# Reading a minibinder interface, one mutation at a time

The target is 2-hydroxychromene-2-carboxylate isomerase from Pseudomonadota.

Target sequence: MADNRSDKTLEFFFDFGSPNAYFAYARLPGVLERTGARLVWRPMLLGGVFKATNNQSRALIECAPKREYLWRDMQRFVDRYDIDFQRNDAFPIDTLALMRGAIAYLGTPNFEPYVSAIFRALWVDNRDLSDIHELRSTLTGAGLDVANFEAQIEDETTKQALKDATAAAVSLGIFGAPSFIVDGELFFGQDRLDFVERALVHA

Starting binder sequence: GKEEVKRLKKEYRKKEKENMKIIRKALKETNNNWELELIAMIFVNIFQFIMQSDDPEEQKELYEEMLAVYEEVMKLYKEIMAKR

Folding the sequences together gives this model.
């Protein structure tokens, strides 16, 4: 019997400040287990994406019923997938330093422990990571070297790499988080993961 | 120049911290009202642009936009509280 598992890659574009990016993060292990696809992490700064795509229009403010619906709809996914989640009292979250950290750790053994710790701190434990003591405690609890993290996020090469990653996302047509690319096809939103999974297993 | 960019970032970070304290209090008091939360996200995004900018004139323009958004936050907050 032919194995129906994928040899494709799933590119996952994210910013820690998006609750929907966290939901995608929580759901991706299931998708990868079922398909066998390889995950490629694409940290990017969502604020930079919004600026580059002119997607920070105040017109979004005028659509309060849509925003109310989207928040309630997010709860449906939390319930369906048994996601450990709570809203963060420090929202909206300035994730610039945190995304610089993701870039700095990308491709190293520290990356996945870091991503796991930050997503959990923000969306499970309701931590205020703008407070340096809470951030340092989070890093220490994940087994990460705080001094190294603090040096990395101030490194000009790291800062430029985040700018470059954000610009690359924009050039691929990305306008929000989470976003996914499979075979050059863009999917936007954690609510599209069933389509992403189908794309991963089709020839 | 480079020293002016650095000085403006320091100045604007101080102002952002002051404004964010007030914004967070407003969000708490309105039980994270959807419209207020959306405007607050725009405020944070503009601040991120300021901190990534290498052009003092761009920084100044973005700062004025950030303050205008802050005023919209406070106006909406007052409207919400007046109805309670």
């Amino acid at each position: 019997m032919a194995d129906n598992r994928s040899d494709k890659t799933l590119e996952f574009f994210f910013d820690f400040g998006s609750p929907n990016a966290y939901f995608a993060y929580a759901r991706l292990p299931g998708v990868l287990e079922r398909t066998g696809a390889r995950l490629v992490w694409r940290p990017m700064l969502l604020g930079g994406v919004f600026k580059a795509t002119n997607n920070q229009s105040r017109a979004l403010i005028e659509c309060a019923p849509k925003r109310e619906y989207l928040w309630r709809d997010m709860q449906r996914f939390v319930d369906r997938y048994d996601i450990d989640f709570q809203r963060n009292d420090a929202f909206p979250i300035d994730t610039l330093a945190l995304m610089r950290g993701a870039i700095a750790y990308l491709g190293t053994p520290n990356f996945e422990p870091y991503v796991s710790a930050i997503f959990r701190a923000l969306w499970v434990d309701n931590r205020d990571l703008s407070d340096i003591h809470e951030l340092r405690s989070t890093l220490t609890g994940a087994g990460l070297d705080v001094a190294n993290f603090e040096a990395q996020i101030e490194d000009e090469t790291t800062k430029q790499a985040l700018k470059d990653a954000t610009a690359a996302a924009v050039s691929l047509g990305i306008f929000g988080a989470p976003s996914f690319i499979v075979d050059g096809e863009l999917f936007f939103g954690q609510d599209r993961l069933d389509f992403v999974e189908r794309a991963l297993v089709h020839a | 120049g480079k020293e002016e960019v650095k000085r403006l970032k320091k100045e604007y970070r101080k102002k952002e911290k002051e404004n964010m304290k007030i914004i967070r209090k407003a969000l708490k008091e309105t039980n994270n009202n959807w419209e207020l939360e959306l405007i607050a996200m725009i405020f944070v995004n503009i601040f991120q642009f300021i901190m990534q900018s290498d052009d003092p004139e761009e920084q100044k323009e973005l700062y004025e936009e950030m303050l205008a958004v802050y005023e919209e936050v406070m106006k909406l907050y007052k409207e919400i509280m007046a109805k309670r």

Every structure and outcome here is computed, so the rankings reflect predicted interfaces rather than measured affinities.

## 1. What does W34A do?

W34A is strongly disfavored by the calculation. Trp34, on the binder's second helix, rests against the target's Arg67, Glu68 and Trp71. With alanine, the binder cannot be placed reliably, suggesting that the starting design depends on the large ring's packing.

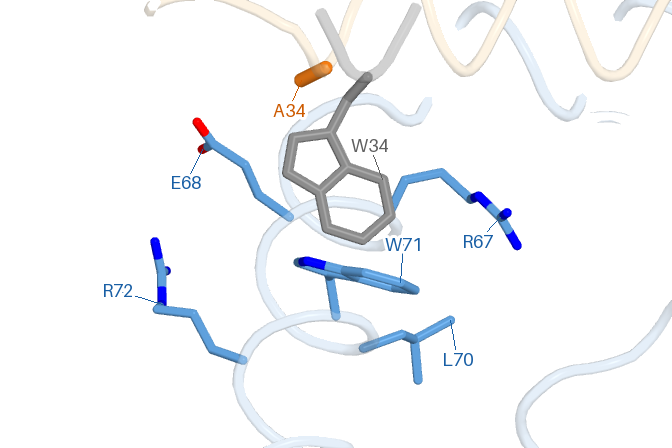
W34A overlaid on the parent's pose, with the old side chain gray, the new one orange, and target residues including Arg67, Glu68 and Trp71 blue. Throughout, dashed lines are the polar contacts of just the one model drawn; the text goes by what most predictions agree on, which may be fewer bonds.

## 2. How does W34R fare?

W34R ranks far lower than the parent sequence. Arginine is long and could in principle pair with the target's Glu68, but no dependable binding arrangement emerges. Like alanine, it probably fails to replace tryptophan's broad, flat surface.

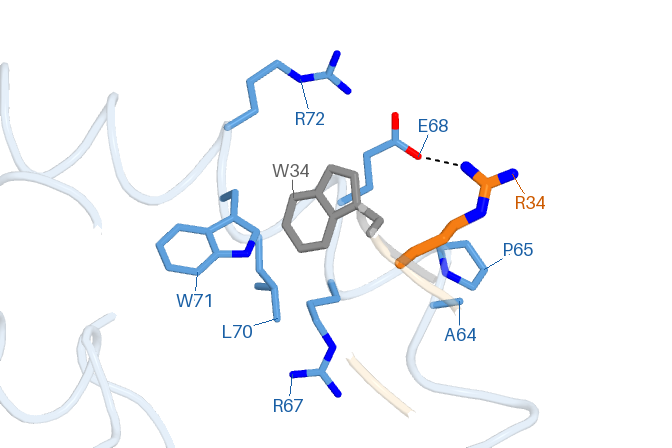
W34R beside target Arg67, Glu68 and Trp71.

## 3. What happens with E37F?

The modelled interface deteriorates sharply with E37F. Glu37, a turn further along the binder helix, touches the target's loop residue Phe91. Pairing two aromatic rings sounds reasonable, yet the mutant's placement is uncertain. This position may need a polar group.

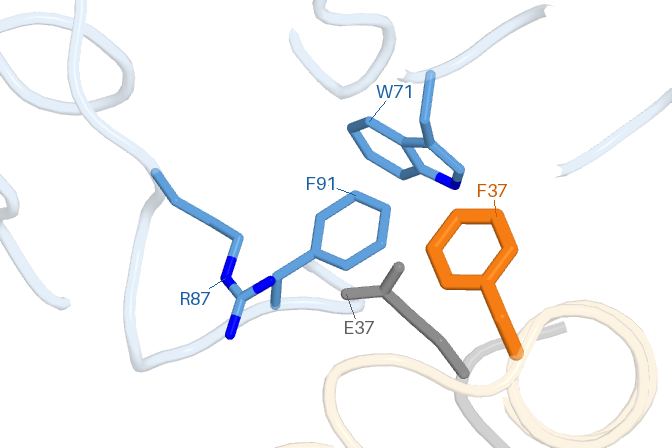
E37F with target Trp71, Arg87 and Phe91.

## 4. Where does Q48F rank?

Q48F ranks far lower. The binder's Gln48 lies against the target's Leu45 and hydrogen-bonds to its Asp94. Phenylalanine cannot make that bond, which may be why the mutant has no well-defined position on the target.

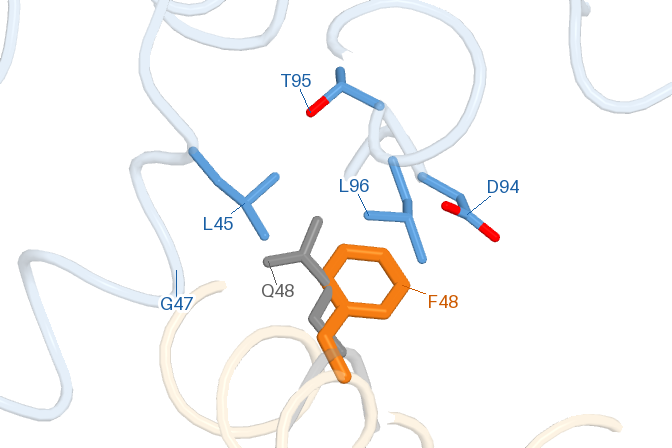
Q48F near target Leu45, Asp94 and Leu96.

## 5. What is the effect of E37W?

E37W is predicted to be harmful. Another aromatic replaces the glutamate beside the target's Phe91, and again the complex is too uncertain to read. A flexible, polar side chain seems to suit this spot better than a rigid ring.

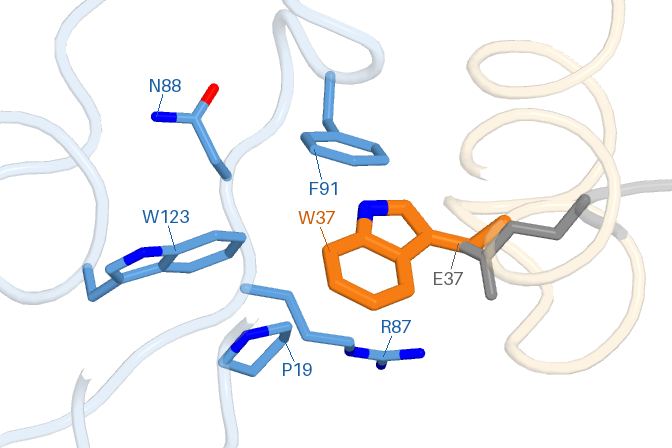
E37W with target Arg87, Asn88 and Phe91.

## 6. How does F49E compare?

F49E is strongly favored and becomes the parent sequence. The binder's Phe49 lies across the target's Gly47, Gly48 and Lys51, while glutamate touches just the lysine, whose positive charge plausibly suits it. Nearby, binder Gln52 gains contact with target Leu45 and a hydrogen bond to target Arg100, so some benefit may be indirect.

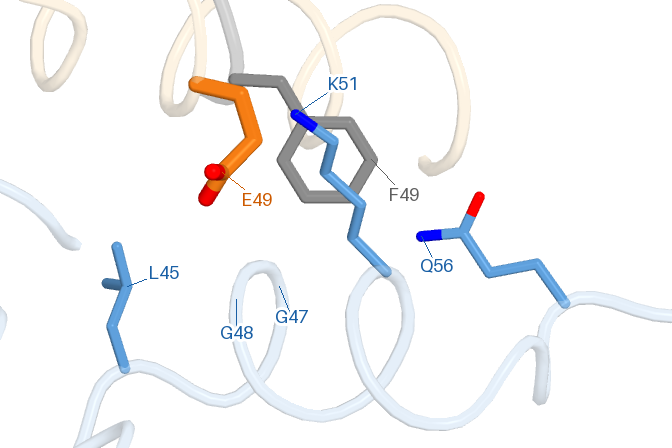
F49E beside target Gly47, Gly48 and Lys51.

## 7. What does Q52E change?

The Q52E mutant is predicted to bind much more weakly than the new parent. Gln52, late in the binder's second helix, touches the target's Leu45, Leu96 and Lys163, hydrogen-bonding to Arg100 and the Lys163 backbone. Glutamate keeps these partners and forms a salt bridge with Arg100, so the contacts do not explain the drop. Placing a charge among leucines may be costly.

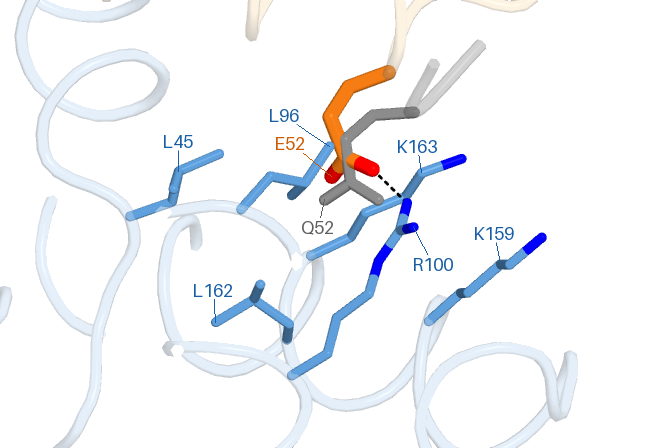
Q52E among target Leu45, Leu96, Arg100 and Lys163.

## 8. What about Q48L?

Q48L is heavily disfavored. Leucine is close to glutamine in size and might suit the target's Leu45, but the binder's placement becomes unreliable. As with phenylalanine, losing the hydrogen bond to target Asp94 is a likely cause.

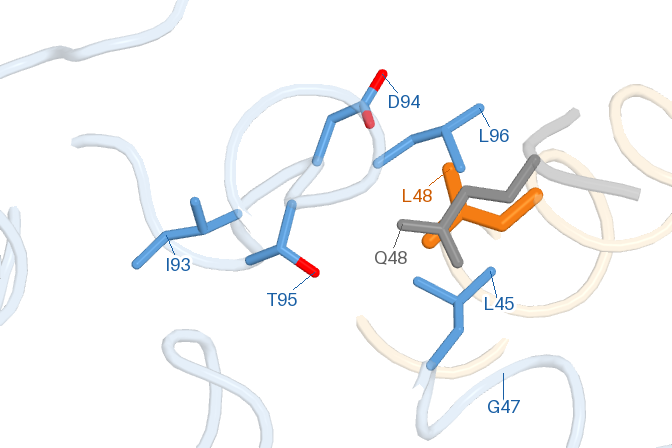
Q48L near target Leu45 and Asp94.

## 9. Does E37R make a difference?

E37R is predicted to be harmless, ranking about level, and is not carried forward. In the current parent, binder Glu37 forms a salt bridge with target Arg87. Arginine instead hydrogen-bonds to the target backbone at Asn88 and Phe91 while still leaning on Phe91. One polar attachment apparently compensates for another, despite the reversed charge.

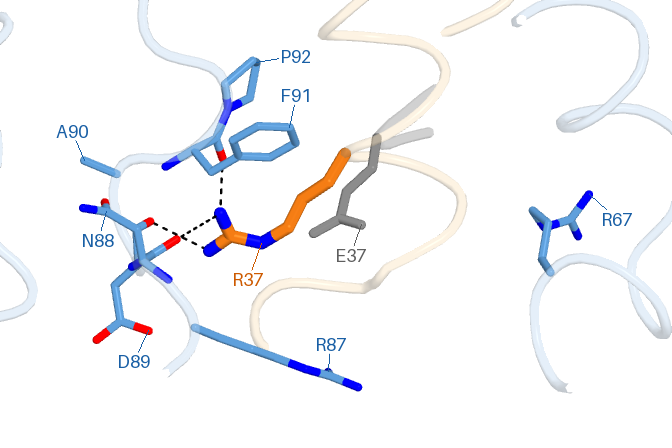
E37R with target Arg87, Asn88 and Phe91.

## 10. How does Q48R turn out?

With Q48R, the modelled interface deteriorates severely. Arginine could in theory pair with the target's Asp94, but no trustworthy complex results. Hydrogen-bonding ability alone seems insufficient, and glutamine's size probably matters too.

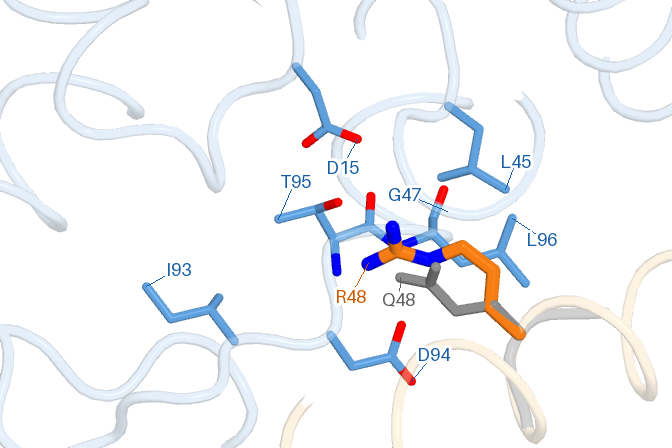
Q48R overlaid on the parent's pose, near target Leu45 and Asp94.

## 11. What follows from F47L?

F47L ranks lower. At this position on the binder's second helix, both phenylalanine and leucine only graze the target's Asp94, leaving the result unexplained by contacts. The ring might help support the binder's own fold.

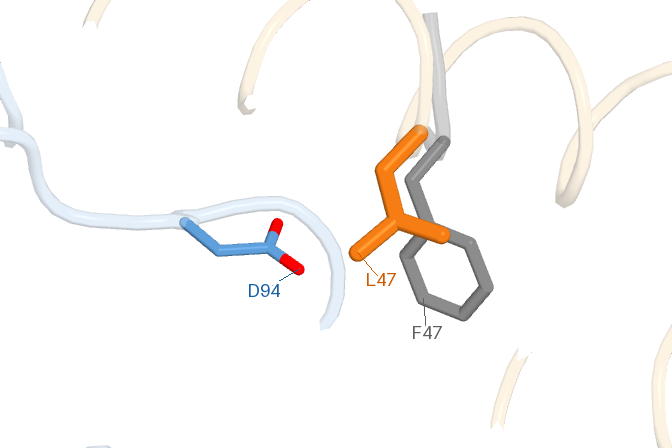
F47L beside target Asp94.

## 12. Does L27M shift the ranking?

L27M leaves the ranking essentially unchanged, so the parent stays. Leu27, on the binder's first helix, hardly reaches the target's Phe91 and Pro92. Methionine settles against Pro92, but this peripheral contact seems to add little.

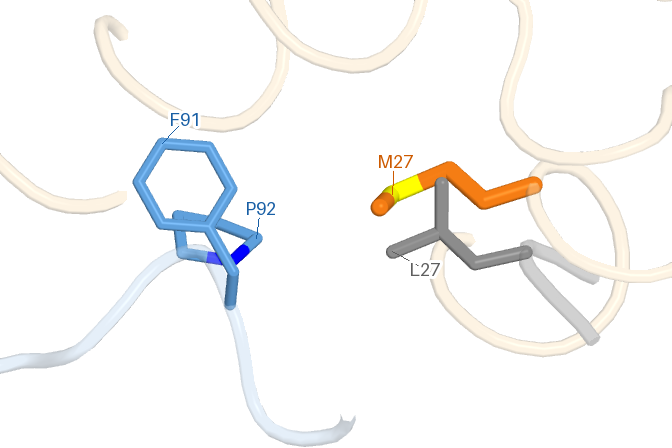
L27M near target Phe91 and Pro92.

## 13. Where does Q52Y land?

Q52Y lands far below the parent sequence. Tyrosine still touches the target's Leu45 and Lys163, but loses Leu96 and the hydrogen bonds to Arg100 and the Lys163 backbone. The salt bridge from binder Glu72 to target Arg58 also disappears, suggesting that the bulky ring shifts the binder.

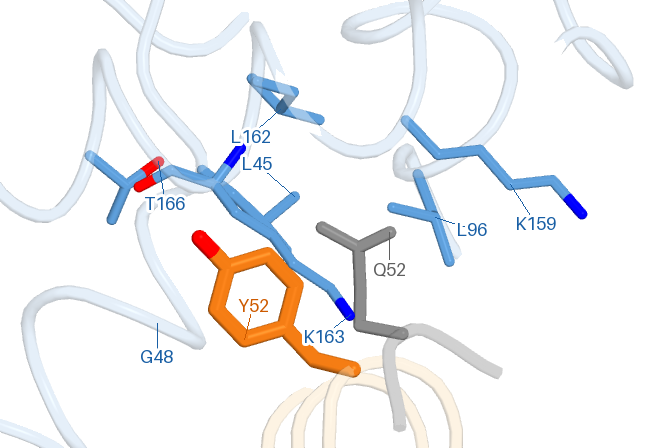
Q52Y among target Leu45, Leu96 and Lys163.

## 14. What comes of L38H?

L38H is roughly neutral in the calculation and is not kept. The binder's Leu38 contacts the target's Ile61 and Arg67, whereas histidine contacts its Leu60 and Ile61 and hydrogen-bonds to its Ser57 backbone. Meanwhile, binder Gln52 loses its hold on target Leu45 and Arg100, perhaps cancelling the gain.

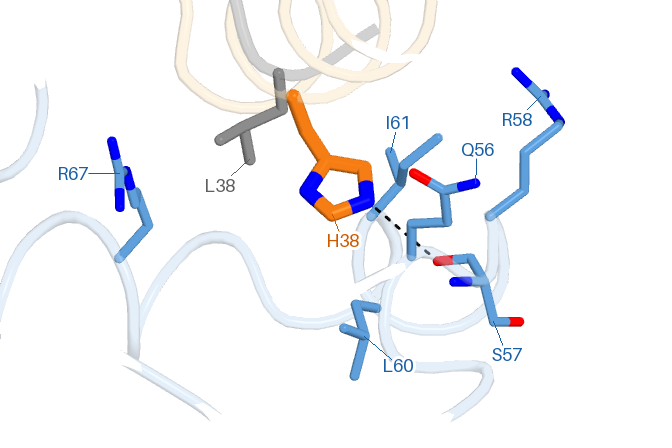
L38H with target Ser57, Leu60, Ile61 and Arg67.

## 15. How does Q52A perform?

Q52A is predicted to be very harmful. Alanine retains contact with the target's Leu96 and the backbone hydrogen bond with Lys163, but no longer reaches Leu45 or Arg100. Taken with glutamate and tyrosine, this points to a need for a neutral, polar side chain of medium length.

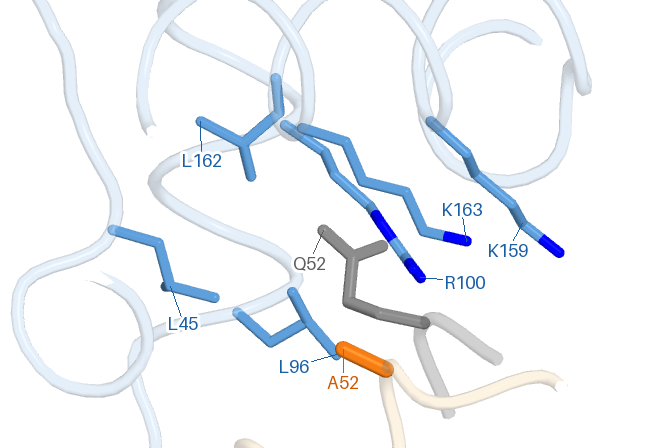
Q52A among target Leu45, Leu96, Arg100 and Lys163.

## 16. What does W34A do alongside F49E?

Here W34A ranks higher and joins F49E in the parent sequence. With Glu49 present, binder Trp34 touches the target's Ala64 and Arg67 and is already off Trp71. Alanine keeps those contacts and adds target Glu68, while binder Glu37 gains packing and a hydrogen bond with target Trp71.

The same mutation is strongly disfavored in the starting design, which differs only at position 49. Glu49 may secure the binder well enough that the ring becomes dispensable and its removal lets neighbors approach.

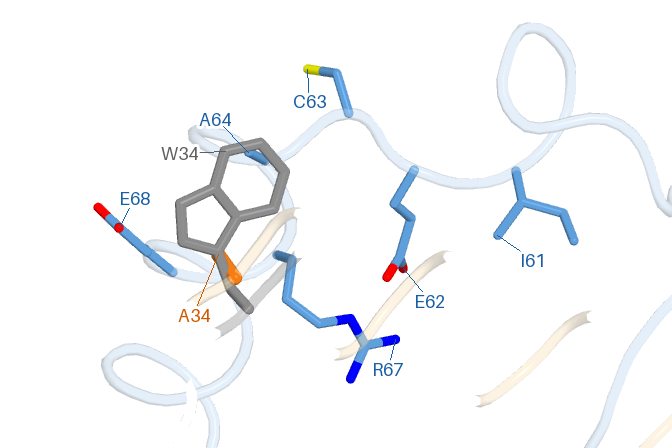
W34A beside target Ala64, Arg67 and Glu68.

## 17. What happens with V44R?

V44R is disfavored. Val44, midway along the binder's second helix, sits against the target's loop at Pro92 and Asp94. Arginine adds contact with Ile93 and a salt bridge to Asp94, but binder Arg24 loses its hydrogen bond to target Ser130, and binder Asn32 leaves target Arg87. Accommodating the longer side chain may cost more than the charge pair returns.

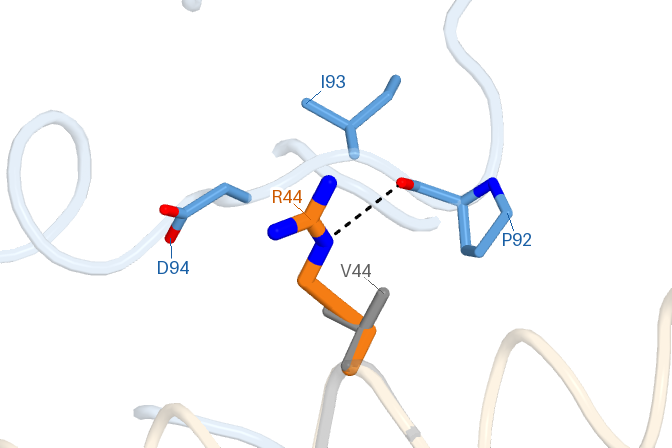
V44R with target Pro92, Ile93 and Asp94.

## 18. How does N45F fare?

The N45F mutant is predicted to bind more tightly and is kept. The binder's Asn45 touches only the target's Gly47, while phenylalanine also reaches Leu46 and Phe50, a hydrophobic patch that plausibly suits a ring. Binder Gln48 and Glu49 also gain hydrogen bonds to the target backbone, at Gly47 and Gly48 respectively.

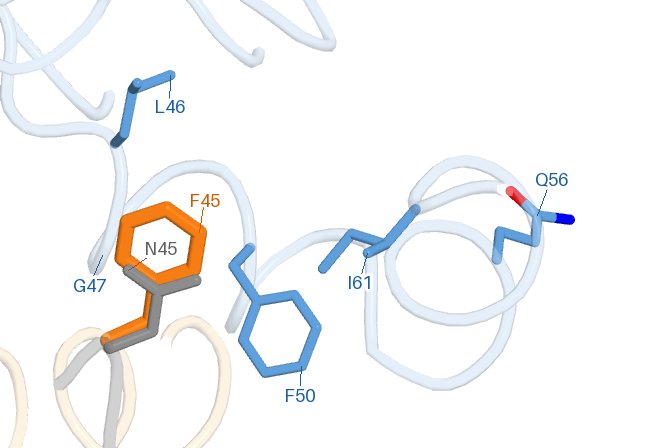
N45F beside target Leu46, Gly47 and Phe50.

## What does this target want from a binder?

The top-ranked design is W34A/N45F/F49E, which stands far above the start and has a confidently predicted interface.

Final binder sequence: GKEEVKRLKKEYRKKEKENMKIIRKALKETNNNAELELIAMIFVFIFQEIMQSDDPEEQKELYEEMLAVYEEVMKLYKEIMAKR

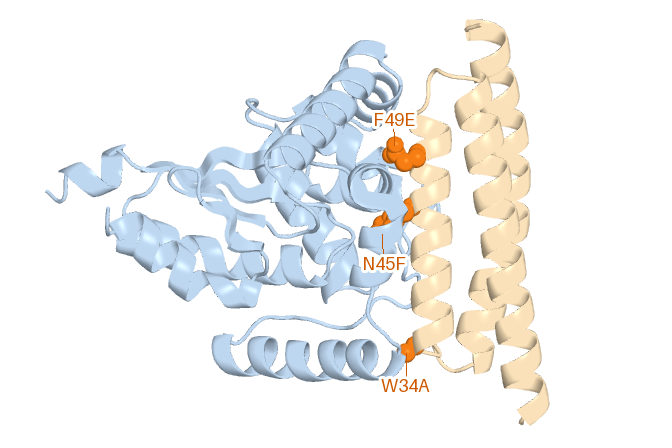
The final complex, with the target pale blue, the binder pale orange and the mutated side chains as orange spheres.

The binder's second helix carries most of the interface. The predictions favor phenylalanine at position 45 against the target's Leu46 and Phe50, glutamate at 49 beside its Lys51, and compact valine over arginine at 44 against its Pro92. They strongly favor glutamine at both 48 and 52, combining packing on target Leu45 with hydrogen bonds to target Asp94 and Arg100.

Earlier in that helix, the calculation prefers a flexible, polar residue at 37, of either charge. Position 34 depends on context, with tryptophan favored alongside Phe49 and alanine alongside Glu49. Binder positions 27 and 38 tolerate the substitutions tried.

The predictions argue against aromatic rings at 37, replacing either glutamine, and trimming binder Phe47 to leucine. They also caution against trusting a new salt bridge on its own, since Q52E and V44R each make one and still rank lower.